The target was the ArnR1-like winged helix-turn-helix domain-containing protein from Candidatus Bathyarchaeota archaeon.

Target sequence: MLSSKGKFSFQQRSRIDIIACILENSKGGSRKTKIIYKCNLSFSQFNLYRNYLAENGLLNVLELNDGAEIFEITDKGREFLKDYKRVKDALNEKRI

Starting nanobody, numbered sequentially along the chain: EVQLVESGGGLVQAGGSLRLSCVASGIDVSKRLMAWYRQPPGNERDWVATIVQDYIRYADSVKGRFTVSRDNAKNTLYLQMNSLEPEDTATYYCWDNDTDIWGQGTLVTVSS

Computed backbone of the complex, before any changes:
Amino acid sequence: MLSSKGKFSFQQRSRIDIIACILENSKGGSRKTKIIYKCNLSFSQFNLYRNYLAENGLLNVLELNDGAEIFEITDKGREFLKDYKRVKDALNEKRI
Amino acid sequence: EVQLVESGGGLVQAGGSLRLSCVASGIDVSKRLMAWYRQPPGNERDWVATIVQDYIRYADSVKGRFTVSRDNAKNTLYLQMNSLEPEDTATYYCWDNDTDIWGQGTLVTVSS
Repeated sequence: MLSSKGKFSFQQRSRIDIIACILENSKGGSRKTKIIYKCNLSFSQFNLYRNYLAENGLLNVLELNDGAEIFEITDKGREFLKDYKRVKDALNEKRI
Repeated sequence: EVQLVESGGGLVQAGGSLRLSCVASGIDVSKRLMAWYRQPPGNERDWVATIVQDYIRYADSVKGRFTVSRDNAKNTLYLQMNSLEPEDTATYYCWDNDTDIWGQGTLVTVSS
């Protein structure tokens, strides 16, 4: 698949689509590996997005007593998802 | 084989209370990230509450009215629902994050 097929992200997701996937799958809280699996990410990709989202207040990173991390959408993240869905609906694009 | 079985649903008047149970087998609820979701008629599933270790979170719409808890000896997750409103009418599902397994659900109907 060549870059000539890149219009409207035929075979690629935009960064915003990836962010929406991470936030959608963190609504009730989630472990890292579940989000990675659901959003088809590598560990390195997840770490970059997770740091960005946490720094911008869209995602909470909670550390449990045993060192395990739980990822949870914030209220700001929920508003982002509402805006994302409105944009996708207005463009008649498939939501992820 | 992992199974989650919800029970305790039924018909209740507005302002009433119900306690839902989710009996788990094939997993140990004591350390799992587990949640309650609900699906109102004709709508998508909405998150209700989550529990993992000491971490407990509630959706704003149920905060102060619903309480999640578990009994590790019975391998059971509970949802205590108080001050029920007609908007709480839904099929309630128990869910396990690691396995992505859902129960079959238990119907709660709140009449005015």

All structures and effects on binding were computed, not measured, and reflect how a predicted interface was judged.

## Variant 1: position 57

Substituting R to E at position 57, in CDR2, made the modelled interaction much weaker, so the starting design remained the current lead. Binder R57 had formed a salt bridge with target E72. The variant could not be placed reliably, plausibly because two negative charges now faced each other.

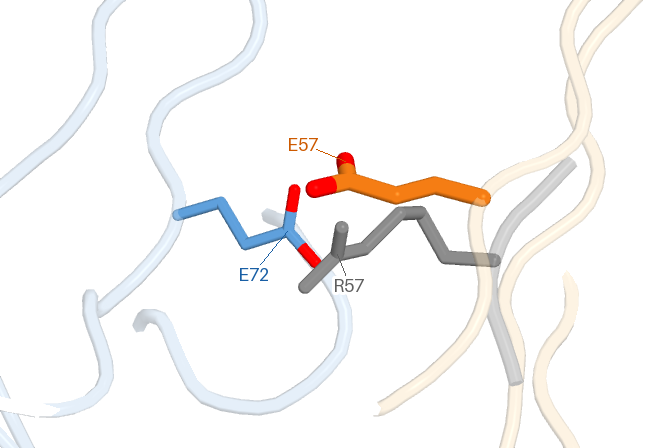
R to E at position 57 beside target E72, with the old side chain gray, the new one orange and the target residue blue. Throughout, dashed lines are the polar contacts of just the one model drawn; a bond that most other predictions lack is treated as absent in the text.

## Variant 2: position 31

With K to T at position 31, in CDR1, the modelled interaction was essentially unchanged, and the substitution was not kept. Both residues hydrogen-bonded to target R31 through their own backbone, which may explain why the side chain mattered little.

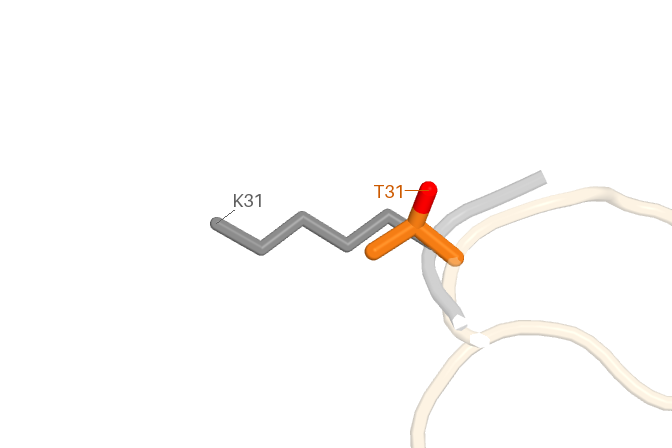
K to T at binder position 31.

## Variant 3: positions 55 and 98

Combining Y to K at position 55 with D to Q at position 98 strengthened the modelled interaction, and this variant became the current lead. In CDR2, K55 kept the tyrosine's packing against target L64 but lost its contact with L62 and hydrogen bond to E72, while binder R57 picked up L62. Position 98, in CDR3, only grazed the target before and after. These contacts did not clearly explain the gain.

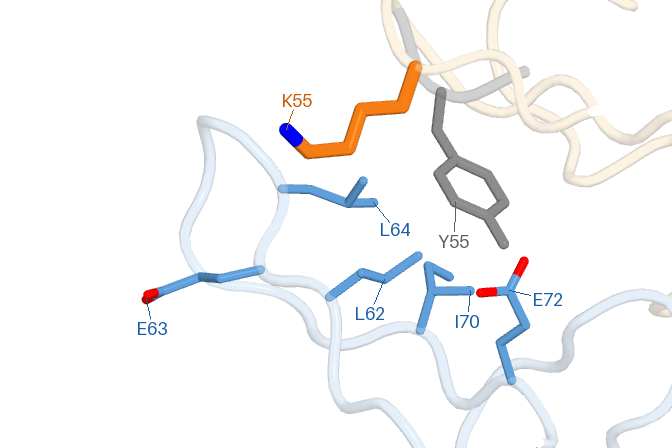
Y to K at position 55, near target L62, L64 and E72.

## Variant 4: position 50

The modelled interaction became far weaker with T to D at position 50. This CDR2 threonine had rested against target G28 and hydrogen-bonded to its backbone. No dependable complex emerged, perhaps because a charged aspartate cannot donate a hydrogen bond and would lie near target E72.

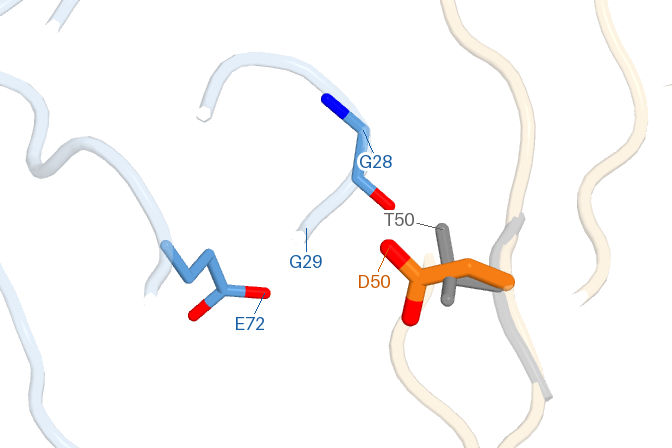
T to D at position 50, overlaid on the earlier pose with target G28, G29 and E72.

## Variant 5: positions 52 and 100

Together, V to T at position 52 and D to E at position 100 greatly weakened the modelled interaction and left the binding mode uncertain. Binder V52 had packed against target L64 and I70, and D100 had formed a salt bridge with target K38. A hydroxyl in that hydrophobic patch, a longer acid in CDR3, or both could have been responsible.

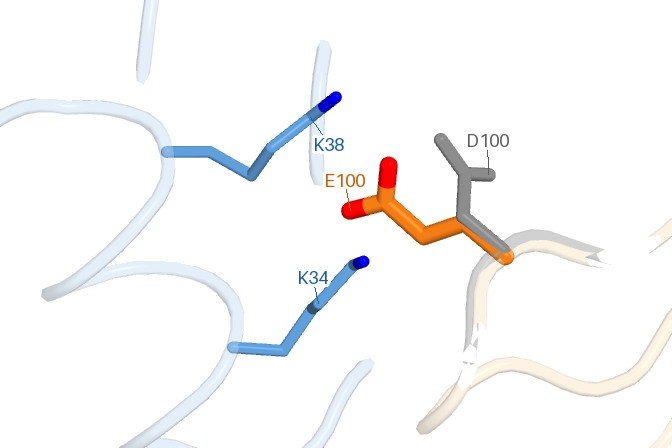
D to E at position 100, overlaid on the earlier pose with target K34 and K38.

## Variant 6: positions 97 and 100

Pairing N to I at position 97 with D to E at position 100 gave a much weaker modelled interaction, without a reliable arrangement. In CDR3, N97 had hydrogen-bonded to target S30 and the R31 backbone, which an isoleucine side chain cannot do. That loss could not be separated from the effect of E100.

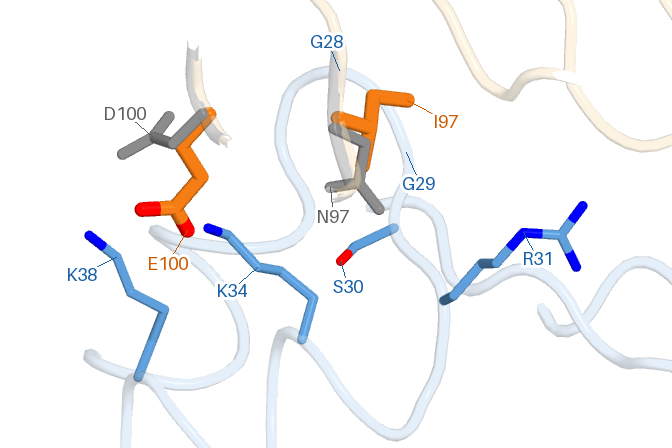
N to I at position 97 and D to E at position 100, overlaid on the earlier pose with target S30, R31, K34 and K38.

## Variant 7: positions 53 and 99

After Q to G at position 53 and T to V at position 99, the modelled interaction weakened sharply and the nanobody's placement was unresolved. Binder Q53 had lain against target L64 and hydrogen-bonded to D66, whereas binder T99 only brushed target K34. Losing the glutamine side chain seemed the likelier cause, although neither substitution was tested alone.

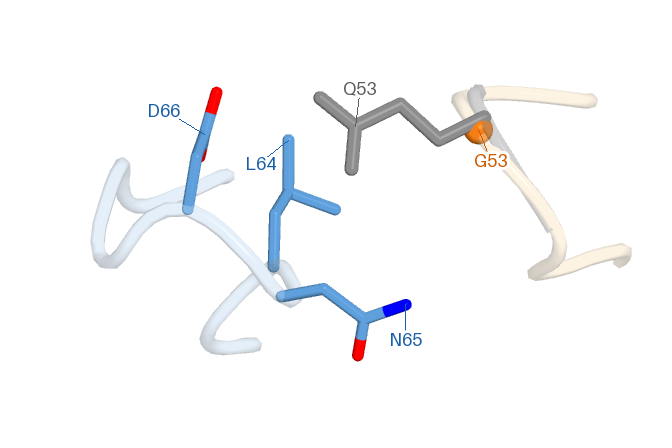
Q to G at position 53, overlaid on the earlier pose with target L64, N65 and D66.

## Variant 8: positions 50 and 100

A variant carrying T to R at position 50 and D to Y at position 100 had a far weaker modelled interaction and no trustworthy pose. Arginine may have been too bulky for the close approach to target G28, and tyrosine lacked the charge that had paired with target K38.

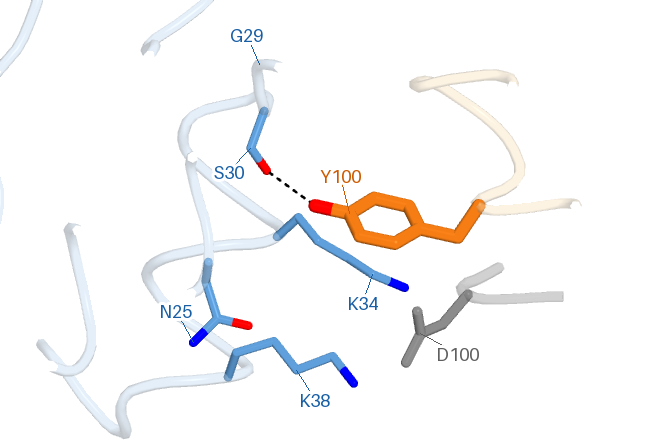
D to Y at position 100, near target S30, K34 and K38.

## Variant 9: position 33

Changing L to I at position 33 made the modelled interaction much weaker. The CDR1 leucine had nestled against target G29, S30 and I70, and its replacement yielded no convincing complex. Isoleucine is similarly hydrophobic but branches nearer the backbone, suggesting that shape mattered here.

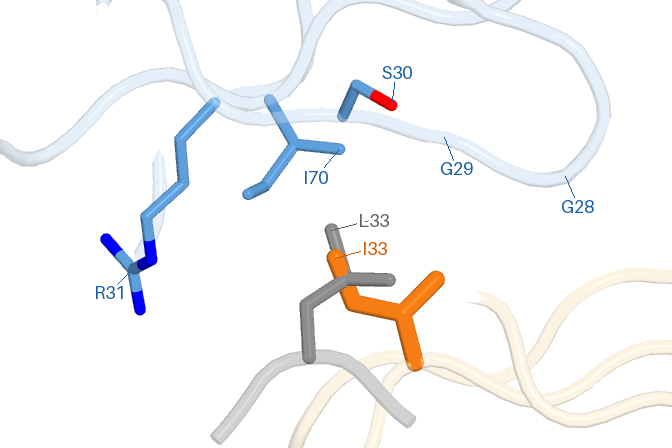
L to I at position 33, beside target G29, S30 and I70.

## Variant 10: positions 33 and 52

With L to P at position 33 and V to S at position 52, the modelled interaction weakened greatly and the pose became doubtful. Both original residues had touched target I70. The smaller replacements probably covered it less well, and proline may also have distorted the binder's backbone.

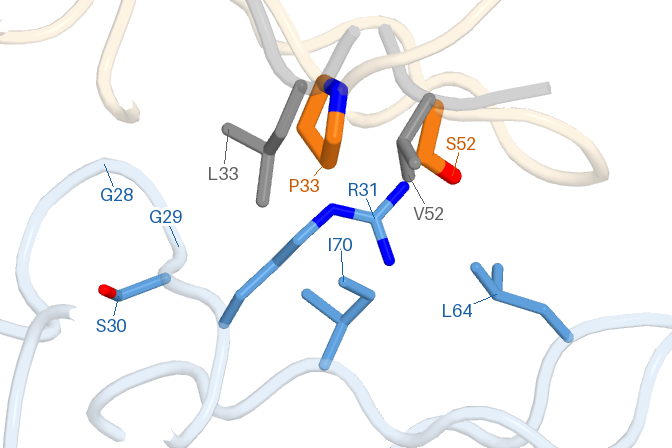
L to P at position 33 and V to S at position 52, overlaid on the earlier pose with target G29, S30, L64 and I70.

## Variant 11: positions 34 and 97

Introducing M to I at position 34 and N to D at position 97 weakened the modelled interaction. Binder position 34 made no stable target contact in either form. D97 kept the hydrogen bond to target S30 and gained one from its own backbone to K34, but lost the bond to the R31 backbone, plausibly for want of asparagine's amide donor. Binder V52 also lost contact with target I70.

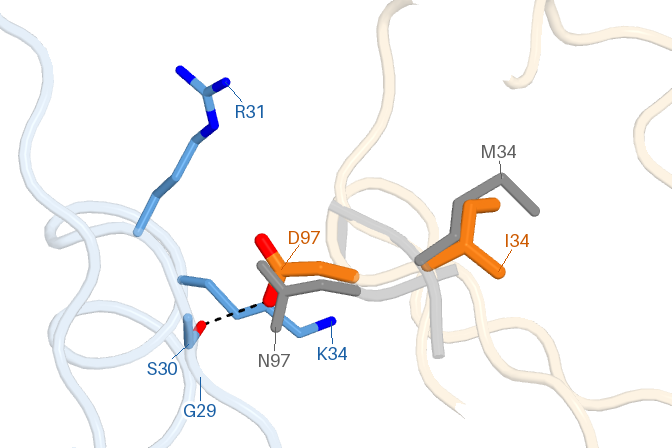
N to D at position 97 and M to I at position 34, with target S30, R31 and K34.

## Variant 12: positions 50 and 98

The combination of T to Q at position 50 and Q to W at position 98 left the modelled interaction far weaker. The longer Q50 hydrogen-bonded to target E72 and the G29 backbone instead of G28, while W98 found no lasting contact. Binder L33, V52 and Q53 lost contacts with target S30, I70 and D66 respectively, suggesting a shifted fit.

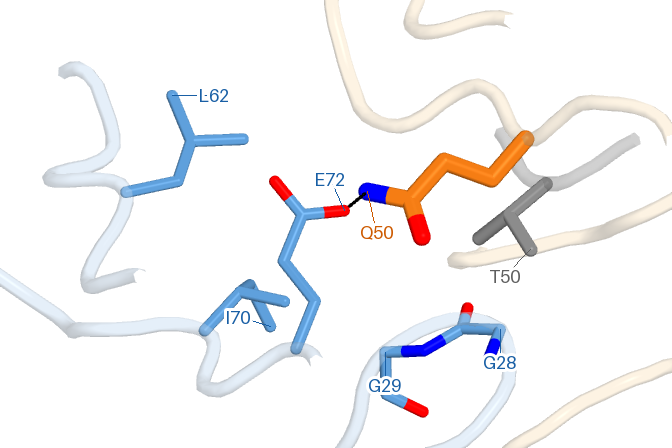
T to Q at position 50, near target G28, G29 and E72.

## Variant 13: positions 31 and 34

With K to T at position 31 and M to I at position 34, the modelled interaction grew stronger, and both joined the current lead. Binder T31 made a backbone hydrogen bond to target R31, which K31 had only grazed in the preceding lead. Binder I34 had no steady contact but might have adjusted CDR1 from within. Neither substitution could be credited alone.

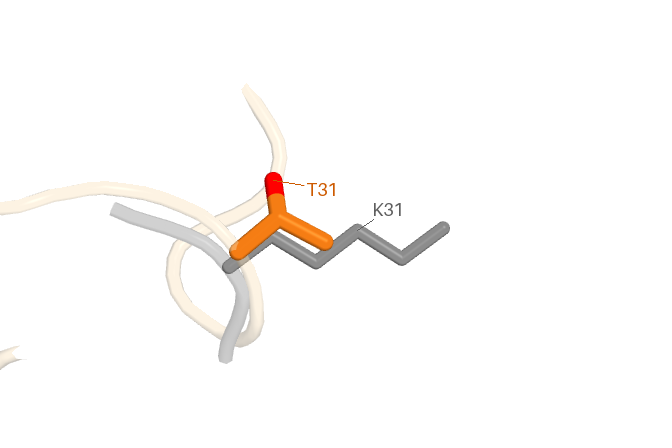
K to T at position 31 of the nanobody.

## Variant 14: positions 33 and 50

Substituting L to F at position 33 and T to N at position 50 made the modelled interaction much weaker, with no well-defined pose. The aromatic ring may have crowded target G29, S30 and I70, and asparagine may have missed threonine's hydrogen bond to the target G28 backbone.

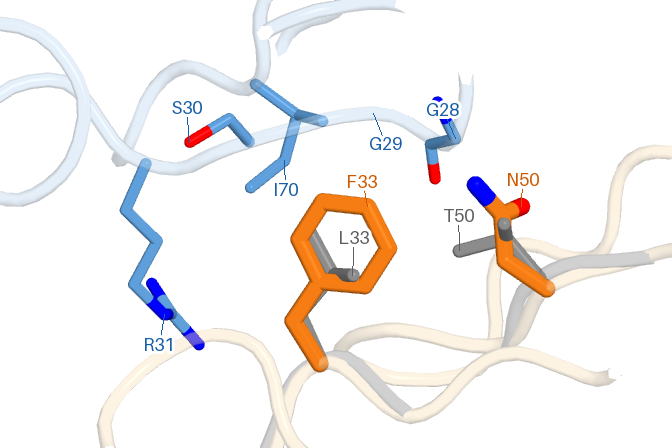
L to F at position 33 and T to N at position 50, overlaid on the earlier pose with target G28, G29, S30 and I70.

## Variant 15: position 55

The substitution K to L at position 55 produced a stronger modelled interaction and was carried into the current lead. Lysine had packed only against target L64, whereas leucine reached both L62 and L64. Better coverage of this hydrophobic strand surface apparently outweighed a lost hydrogen bond between binder D54 and target N65.

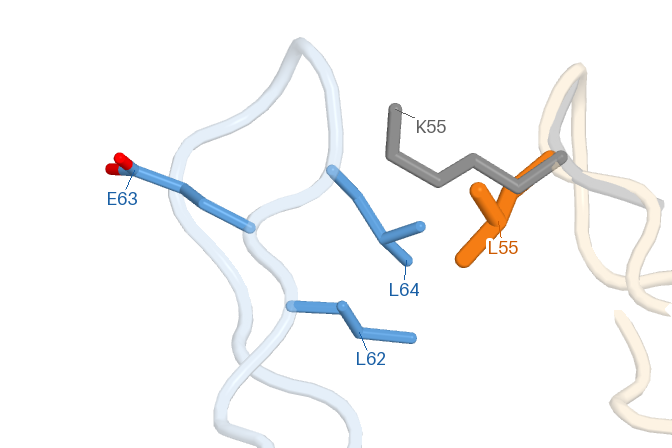
K to L at position 55, beside target L62, E63 and L64.

## Variant 16: position 57

Changing R to I at position 57 weakened the modelled interaction greatly. Isoleucine still packed against target L62 and touched E72, but could not form the salt bridge. Together with variant 1, this suggested that E72 needed a positively charged partner.

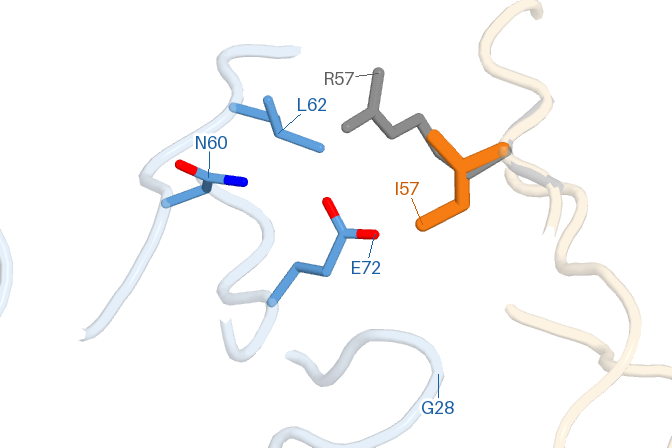
R to I at position 57, near target L62 and E72.

## Variant 17: position 97

With N to T at position 97, the modelled interaction became much weaker. T97 retained its backbone hydrogen bond to target K34 but lost the packing and the bonds to S30 and the R31 backbone. Threonine, although polar, probably lacked the amide's reach and geometry.

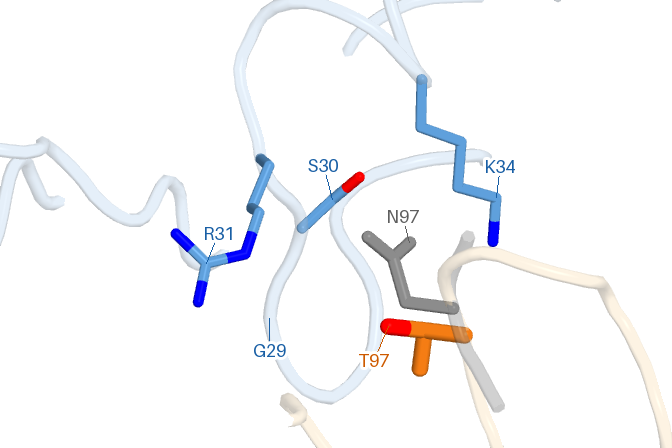
N to T at position 97, near target S30, R31 and K34.

## Variant 18: positions 33 and 55

Combining L to F at position 33 with L to S at position 55 gave a far weaker modelled interaction and an unreliable placement. Phenylalanine may have been too large beside the target loop, and serine too small and polar to cover target L62 and L64.

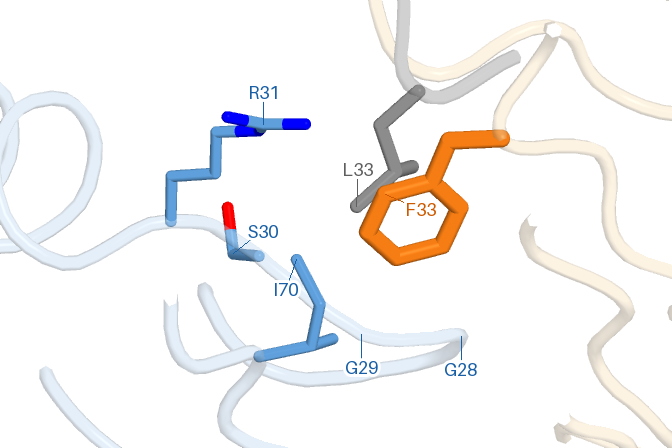
L to F at position 33, beside target G29, S30 and I70.

## Variant 19: position 31

After T to I at position 31, the modelled interaction stayed about the same, and the current lead was retained. The backbone hydrogen bond to target R31 persisted, again suggesting tolerance for different side chains.

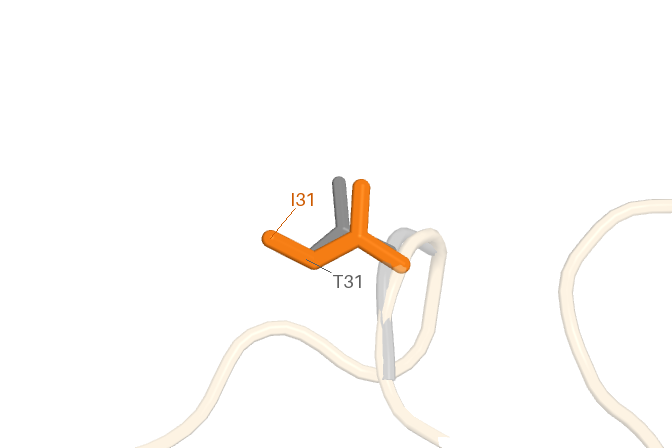
T to I at binder position 31.

## The final design and the target's preferences

The best design was variant 15, with a predicted interaction far stronger than the starting nanobody's. It carried K to T at position 31, M to I at position 34, Y to L at position 55 and D to Q at position 98.

Final sequence: EVQLVESGGGLVQAGGSLRLSCVASGIDVSTRLIAWYRQPPGNERDWVATIVQDLIRYADSVKGRFTVSRDNAKNTLYLQMNSLEPEDTATYYCWDNQTDIWGQGTLVTVSS

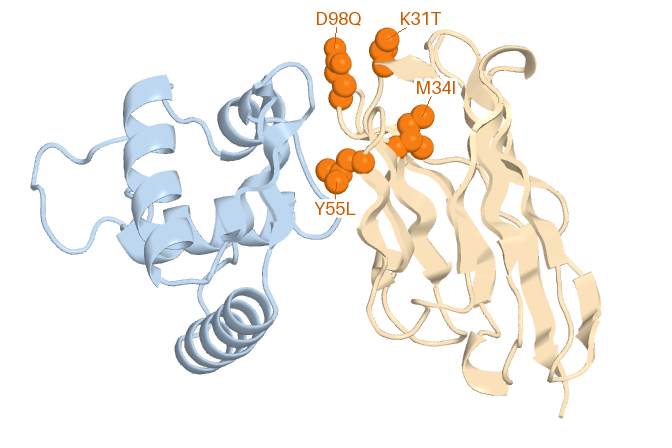
The final complex, with the target pale blue, the binder pale orange and the side chains that differ from the start as orange spheres.

The predictions favored hydrophobic binder residues L33, V52 and L55 over target L62, L64 and I70, with leucine's particular shape at position 33. Along the target loop from G28 to R31, they favored the compact hydroxyl of binder T50 and the amide of N97, while framework Y37 and W47 also contacted target G28. Opposite target E72, they favored the positive charge of R57.

Binder Q53 and D100 paired with target D66 and K38 respectively and seemed worth keeping, although neither was changed alone. Binder position 31, which bonded through its backbone, was permissive.

The predictions disfavored reshaping binder L33, placing an acid at position 50, removing the positive charge at 57 and replacing the amide at 97. Less certainly, because the evidence came from paired substitutions, they also disfavored larger residues at position 50 and polar ones at 52.